# Mutational Analysis of a Minibinder against a DUF3516 Protein

The target was a DUF3516 domain-containing protein from Micrococcales.

Target sequence: VMVRNEMFRRVELFADEDAAALGELDAGAGWDADRWEDVLDDYFDEHNDIGTGPDARGPGLLIITEEPGLWKVRQIFDDPARNHDWGISAEVDLAASDETGTAMVRVTEVNRL

Starting binder sequence: SRELVRLFAYVGRRIAGERPRKSVERMLATNPEAARFVDETYERYKDNPAALREAYERVKAAA

Backbone model:
């Protein structure tokens, strides 16, 4: 639940094209506002919109792979063509998340697969 | 520049009747020079989208 909320918060900011807010969340992982602006431009060059409703929140669009001490996650975007090709990849440090009581998300990629 | 690429893309979306980028609309609301550029570029290319595509690709390649 916590990981889903943290990933979807970024989907909502992406849909608003709010690179400044995204950069404030993710600059510590090297994802500043400029880097978010680059991927926003790339995504919206391919797709006209991005879904944020119940279908976008569906369990099939959040993929979690568990490793010792670390979860690898991918939140897939609900694009209008239903290609489901673009998404946000991140890692969640389980020890750090336990200590803070929050999902400590580190964005690693935003791309089309 | 990134701004110029976005302005050409915005004009292209306007010609095609596509959803405008929210971030560009926010910029145009506060930047009269950018707004004027968009209006002039739309009038210049509205009947020639192939020429706009070429200009866009040239600017994008230079960025």
């Amino acid at each position: 639940v916590m990981v889903r909320n943290e990933m979807f918060r970024r989907v909502e900011l992406f849909a608003d094209e709010d690179a400044a807010a995204l950069g404030e969340l993710d600059a510590g992982a090297g994802w500043d506002a400029d880097r978010w602006e680059d991927v926003l431009d790339d995504y919206f060059d391919e797709h006209n919109d991005i879904g944020t409703g119940p279908d976008a929140r569906g369990p099939g669009l959040l993929i979690i792979t568990e490793e010792p001490g670390l979860w690898k996650v991918r939140q897939i975007f609900d694009d209008p063509a239903r290609n489901h090709d673009w998404g946000i990849s991140a890692e969640v440090d389980l020890a750090a998340s336990d200590e803070t009581g929050t999902a400590m998300v580190r964005v690693t990629e935003v791309n089309r697969l | 520049s990134r701004e110029l690429v976005r302005l050409f893309a915005y004009v292209g979306r306007r010609i095609a009747g596509e959803r405008p980028r929210k971030s560009v609309e926010r910029m145009l609301a506060t930047n009269p020079e950018a707004a004027r550029f968009v209006d002039e570029t739309y009038e210049r290319y509205k009947d020639n989208p192939a020429a706009l595509r070429e200009a866009y690709e040239r600017v994008k390649a230079a960025a």

All structures and effects on binding described here were computed, and should be read as plausible estimates rather than measurements.

## 1. R13Y and K22P

The predicted grip of the R13Y/K22P variant was far looser than that of the starting binder, which remained the working design. Arg13, in the binder's first helix, had hydrogen-bonded to the target's Phe44 backbone and to Asn48. Lys22, in its second helix, had formed a salt bridge with target Asp16 and a backbone hydrogen bond to Glu17. The variant could not be placed reliably, so no new contacts were available to explain the decline.

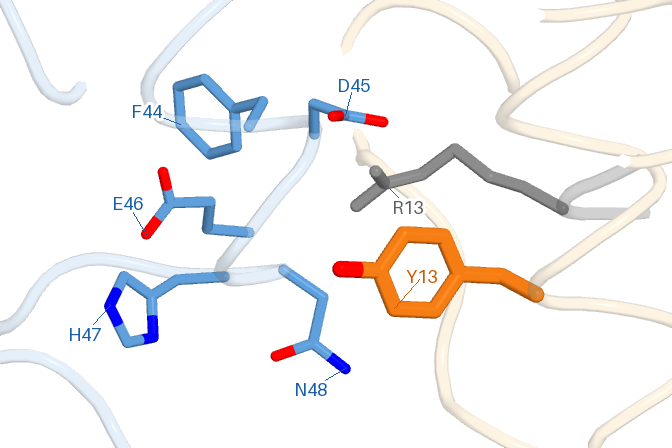
R13Y, with the old side chain in gray, the new one in orange, and target residues Phe44 to Asn48 in blue. In every panel, a dashed line is a polar contact in that particular model; the description keeps to bonds found in a majority of the models.

## 2. R2I and K60F

With R2I and K60F, the binder was predicted to fall far short of the working design. Arg2, in the first helix, had paired with the target's helical Asp34, Glu37 and Asp38, and Lys60, in the fourth, with target Asp45. Hydrophobic side chains cannot form salt bridges, which may explain why no dependable binding mode emerged.

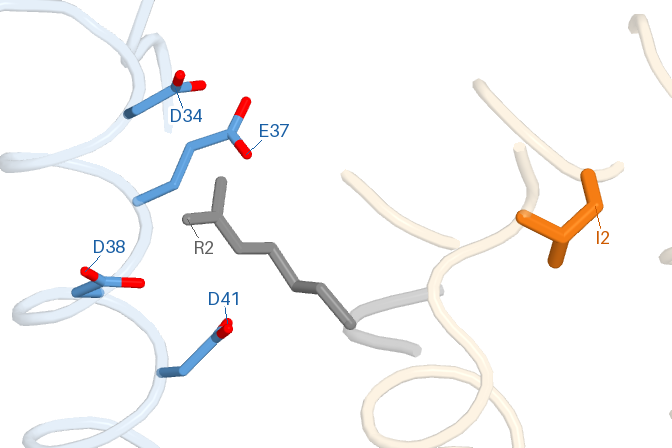
R2I, superimposed on the earlier pose, with target Asp34, Glu37, Asp38 and Asp41.

## 3. R13Y and E18L

Upon mutation to R13Y and E18L, the complex was predicted to form less readily. Tyr13 kept the hydrogen bond to the target's Phe44 backbone but lost those to its Asn48. In the binder's loop, Leu18 only grazed that asparagine, as Glu18 had, while Arg19 lost its salt bridge to target Glu17. Polar contacts thus seemed to have been given up without compensating packing.

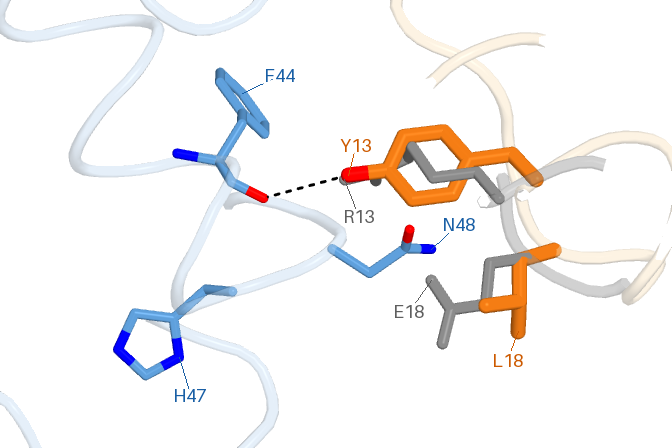
R13Y and E18L beside target Phe44, His47 and Asn48.

## 4. R13I and R21Y

In this binder, R13I and R21Y sharply reduced predicted binding, leaving its position uncertain. The loop residue Arg21 had lain against the target's Phe44 while forming salt bridges with its Glu17 and Asp41. Tyrosine could offer packing but no charge, and isoleucine at position 13 had no side-chain hydrogen-bond donor. Either deficit could have contributed.

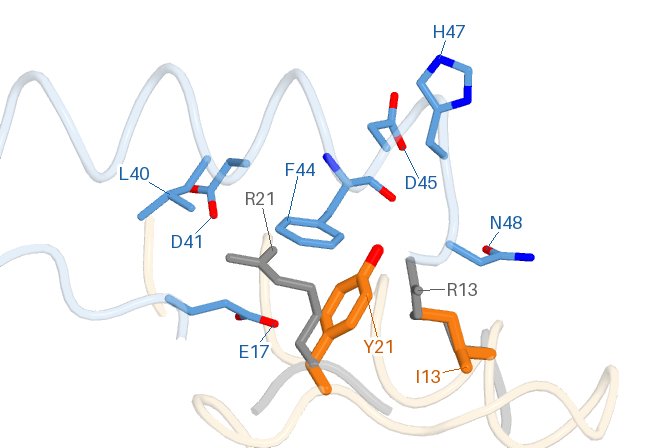
R21Y and R13I, overlaid on the earlier pose, near target Glu17, Asp41, Phe44 and Asn48.

## 5. R13Y, E18L and K22P

The variant combining R13Y, E18L and K22P had a far tighter predicted grip and became the working design. Tyr13 hydrogen-bonded to the backbone of target Phe44 and His47, and both Tyr13 and Leu18 rested against target Asn48. Pro22 lay against target Asp16 and Glu17, without the lysine's polar bonds. The binder's Arg19 lost its salt bridge to Glu17, and Arg2 exchanged its Glu37 salt bridge for one with Asp41.

Adding E18L to variant 1, or K22P to variant 3, had therefore reversed the outcome, so these mutations appeared to depend on each other. Proline may have stiffened the start of the second helix, helping the preceding loop present leucine to the target.

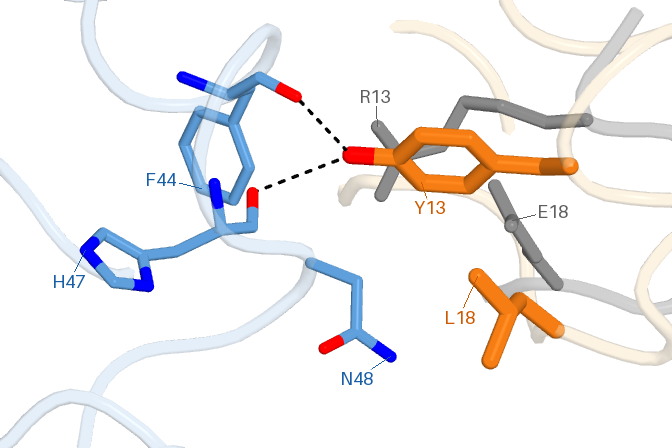
R13Y and E18L with target Phe44, His47 and Asn48.

## 6. R2V, Y13S and S23Q

Carrying R2V, Y13S and S23Q, the binder greatly underperformed the working design in the prediction and had no well-defined placement. Valine removed the charge at position 2, and serine was probably too short to replace Tyr13. Ser23, in the binder's second helix, had gripped target Glu17 through backbone and side-chain hydrogen bonds, a close arrangement that the longer glutamine might not preserve.

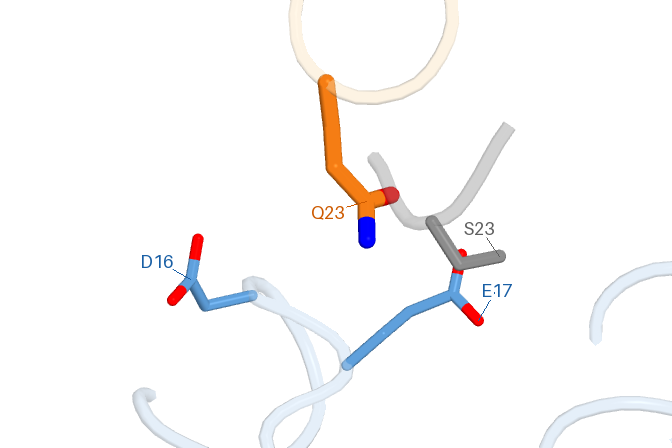
S23Q, superimposed on the earlier pose, beside target Asp16 and Glu17.

## 7. R2K, R6Q and K60W

With R2K, R6Q and K60W, the modelled complex formed far less readily, and its geometry was unresolved. Arg6, one helical turn from Arg2, had formed salt bridges with target Glu37 and Asp41. Glutamine could not supply that charge, nor could tryptophan supply it to target Asp45. Whether lysine alone could serve at position 2 remained unknown.

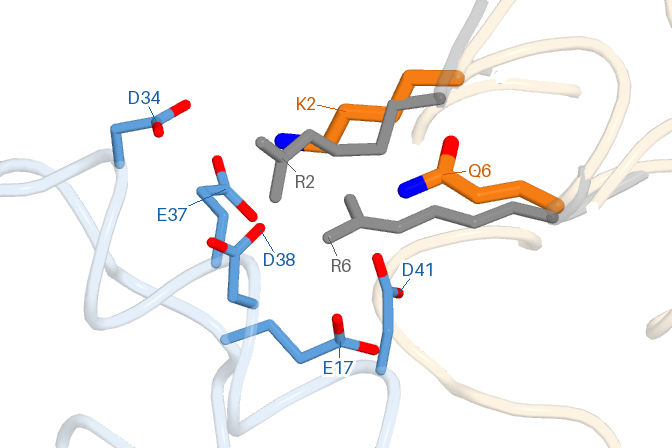
R2K and R6Q, overlaid on the earlier pose, facing target Asp34, Glu37, Asp38 and Asp41.

## 8. R6E, R21W and S23R

Together, R6E, R21W and S23R greatly weakened predicted binding. No trustworthy arrangement was obtained, but the chemistry suggested causes. Glu6 would face the like charges of target Glu37 and Asp41, and Trp21 could not maintain the arginine's salt bridges. Arg23 complemented target Glu17 in charge, yet may have been too bulky for the serine's place.

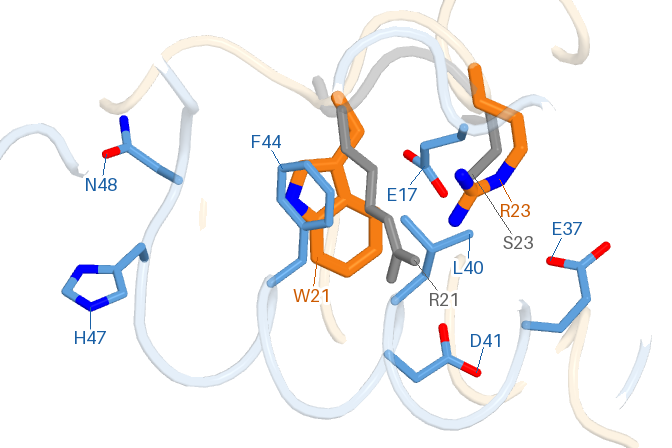
R21W and S23R, superimposed on the earlier pose, near target Glu17, Asp41 and Phe44.

## 9. R2Q, S23Y and Y56H

The R2Q/S23Y/Y56H variant was expected to hold the target much more loosely, with no settled orientation. Gln2 was neutral opposite an acidic patch, and Tyr23 might have crowded target Glu17. Tyr56, in the binder's fourth helix, had hydrogen-bonded to target Asp45, which the shorter histidine may have been unable to reach.

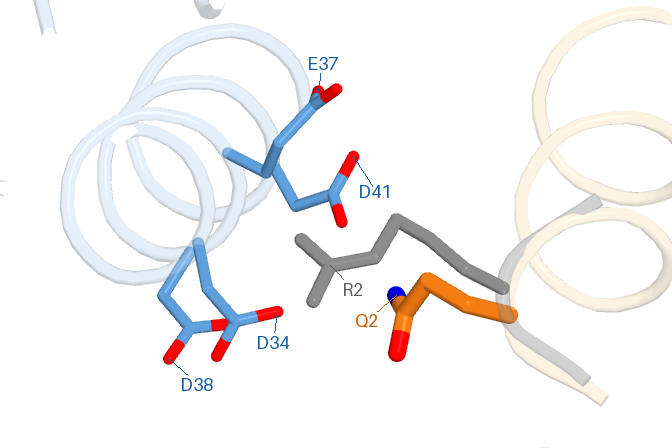
R2Q, overlaid on the earlier pose, with target Asp34, Glu37, Asp38 and Asp41.

## 10. Y13R, R26S and N48D

The binder bearing Y13R, R26S and N48D was predicted to perform far below the working design and could not be positioned with confidence. Reverting Tyr13 may have disturbed the packing around target Asn48. Arg26, in the second helix, had bound the backbone of target Asp16 and Glu17 and the Asp16 carboxylate, probably beyond a serine's reach. The binder's own Asn48, a loop residue, had made no persistent target contact.

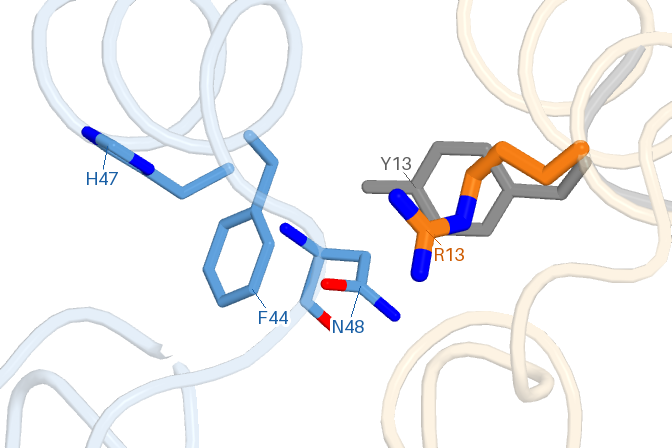
Y13R, superimposed on the earlier pose, beside target Phe44, His47 and Asn48.

## 11. L18V and R19A

Upon introduction of L18V and R19A, predicted complex formation was much poorer, and the binding mode was unclear. Valine may have been too short to meet target Asn48 as Leu18 had. Arg19 had no stable partner in the working design, so contacts did not account for any cost of its removal, although its charge may have helped near this acidic surface.

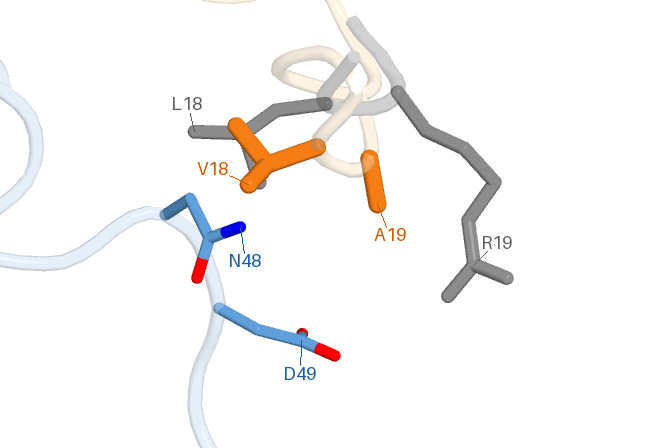
L18V and R19A near target Asn48 and Asp49.

## 12. R2Y and R6H

In this binder, R2Y and R6H markedly reduced computed binding and yielded no reliable interface. Both first-helix arginines gave way to rings that are largely uncharged at neutral pH. These could donate hydrogen bonds, but presumably could not offset the clustered charge of target Asp34, Glu37, Asp38 and Asp41.

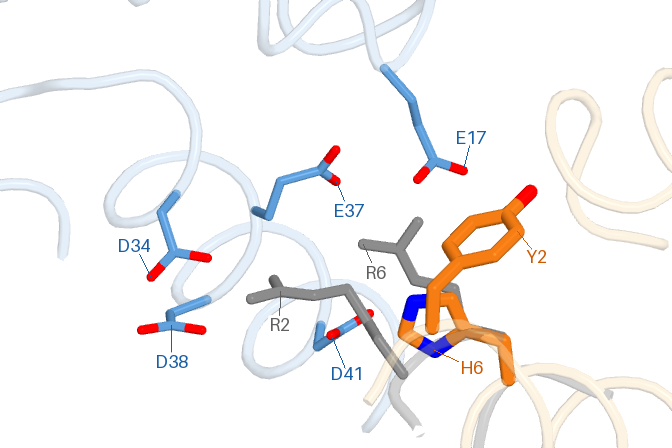
R2Y and R6H, overlaid on the earlier pose, facing target Asp34, Glu37, Asp38 and Asp41.

## 13. R2E, R6Q and R21M

The modelled grip of the R2E/R6Q/R21M variant was far looser than before, and its placement was doubtful. All the mutated arginines had formed salt bridges with target Asp41, among other acids, and Glu2 probably added repulsion. Methionine might have retained some packing against target Phe44, but offered no charge.

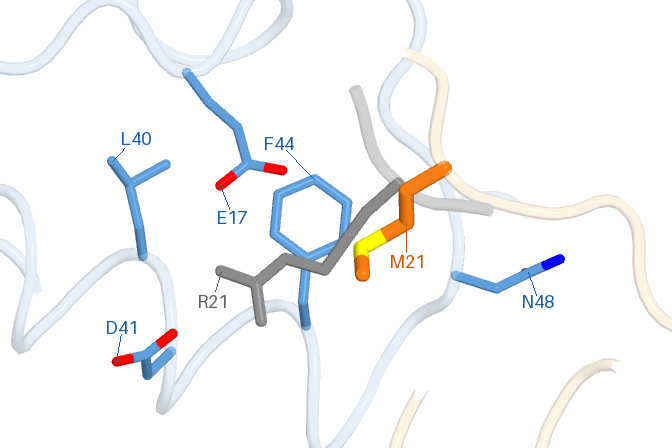
R21M, superimposed on the earlier pose, near target Glu17, Asp41 and Phe44.

## 14. N48D and L52Q

With N48D and L52Q, the binder was predicted to outperform the working design, and replaced it. Neither binder position, 48 in a loop or 52 in the fourth helix, touched the target consistently before or after mutation. The contacts did not explain the gain, although an indirect effect on the fold was possible. N48D had also appeared in variant 10, suggesting that the decline there arose from the other mutations.

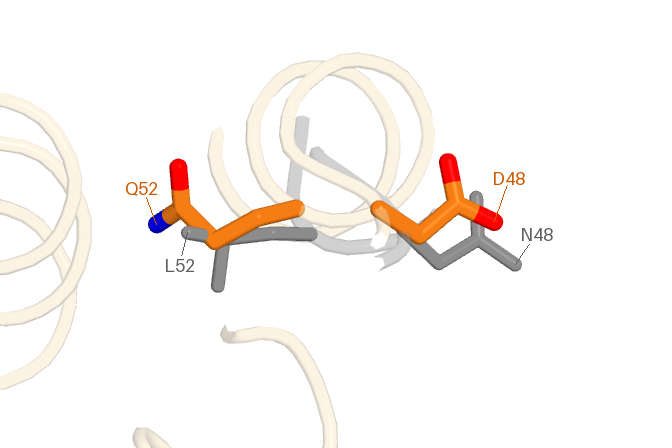
N48D and L52Q, with no target residue close enough to be drawn.

## 15. R6A and L18E

After R6A and L18E, the complex was expected to form far less readily, and its structure was indeterminate. Alanine could not reproduce Arg6's salt bridges with target Glu37 and Asp41. Restoring Glu18 replaced the leucine that had lain against target Asn48 and recreated the Tyr13/Glu18/Pro22 combination of variant 1, which had also fared poorly.

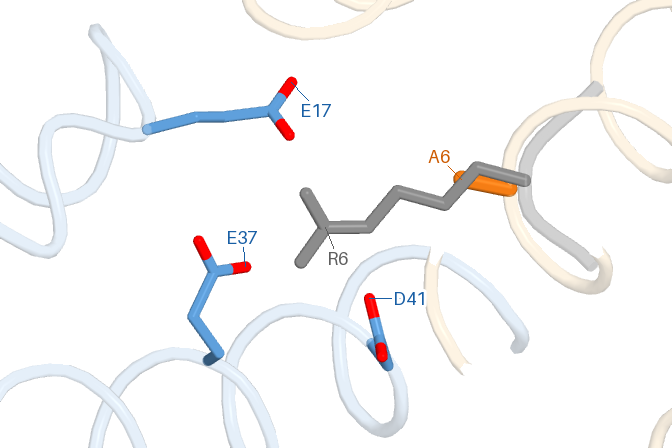
R6A with target Glu17, Glu37 and Asp41.

## 16. R2L and Y56Q

R2L and Y56Q strongly diminished predicted binding, and no credible pose remained. Leucine could not pair with the target's acids as Arg2 had. Tyr56 had by now both hydrogen-bonded to and leaned against target Asp45, and glutamine, though polar, lacked the ring that probably supported this contact.

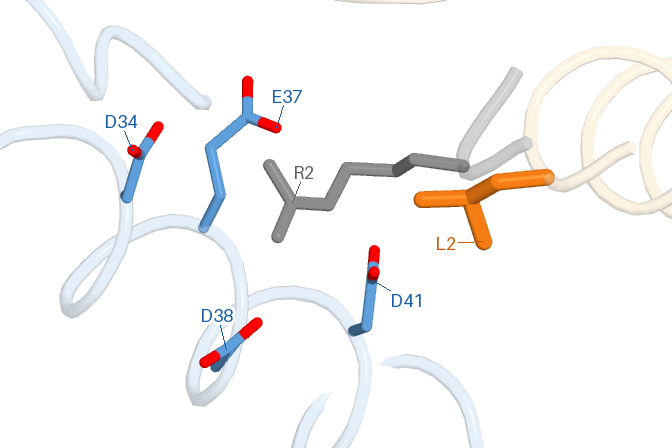
R2L facing target Asp34, Glu37, Asp38 and Asp41.

## 17. A35R, R53K and V59L

The A35R/R53K/V59L variant had a tighter predicted grip and was carried forward. Position 35, in the binder's third helix, and positions 53 and 59, in the fourth, lacked lasting target contacts with either set of side chains. The added positive charge or altered helix packing might have helped, but neither was isolated. In this model, the binder's Arg19 formed a salt bridge with target Asp49.

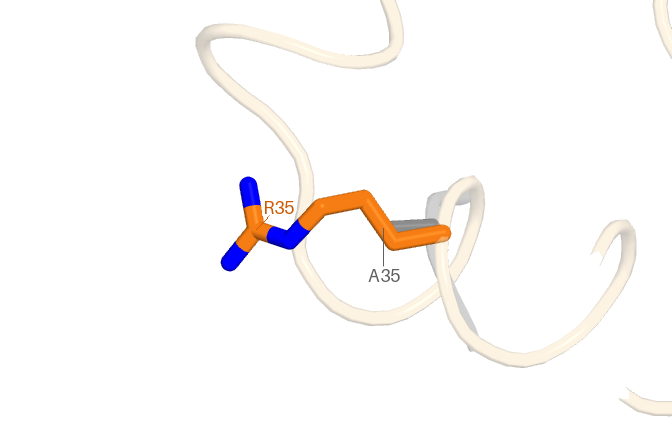
A35R, with no target residue near enough to be shown.

## What the Predictions Favored

Variant 17 was the best design overall, with a confidently modelled interface and far better predicted binding than the starting binder. It carried R13Y, E18L, K22P, A35R, N48D, L52Q, R53K and V59L.

Final binder sequence: SRELVRLFAYVGYRIAGLRPRPSVERMLATNPEARRFVDETYERYKDDPAAQKEAYERLKAAA

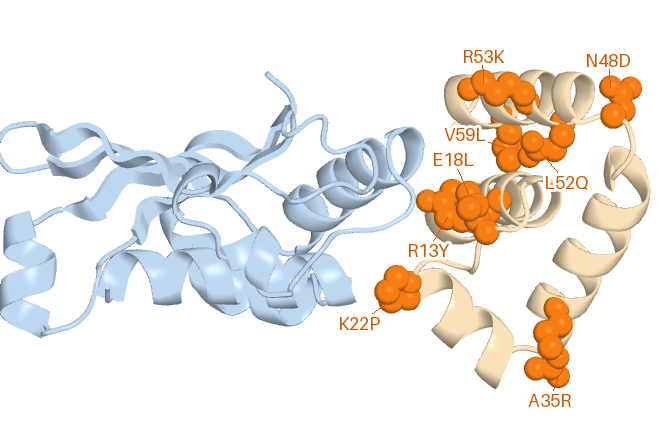
The final complex, with the target in pale blue, the binder in pale orange, and side chains that differ from the start as orange spheres.

Because mutations always came in groups, most individual roles remained inferences. The predictions favored positive side chains along the target's acidic helix: binder Arg2 and Arg6 opposite Asp34, Glu37, Asp38 and Asp41, Arg21 spanning Asp41 and Glu17, and Lys60 beside Tyr56 at Asp45. Around target Asp16 and Glu17, they favored a small polar residue at binder position 23 and a long basic one at 26.

The largest predicted gain came from combining an aromatic hydrogen-bond donor at position 13 and a leucine at 18, both against target Asn48, with a proline at 22. Further gains came from positions outside the interface. The predictions argued against adopting only part of the Tyr13/Leu18/Pro22 set, enlarging Ser23, replacing Tyr56 with a shorter polar residue, or putting neutral or acidic side chains at positions 2, 6, 21, 26 and 60.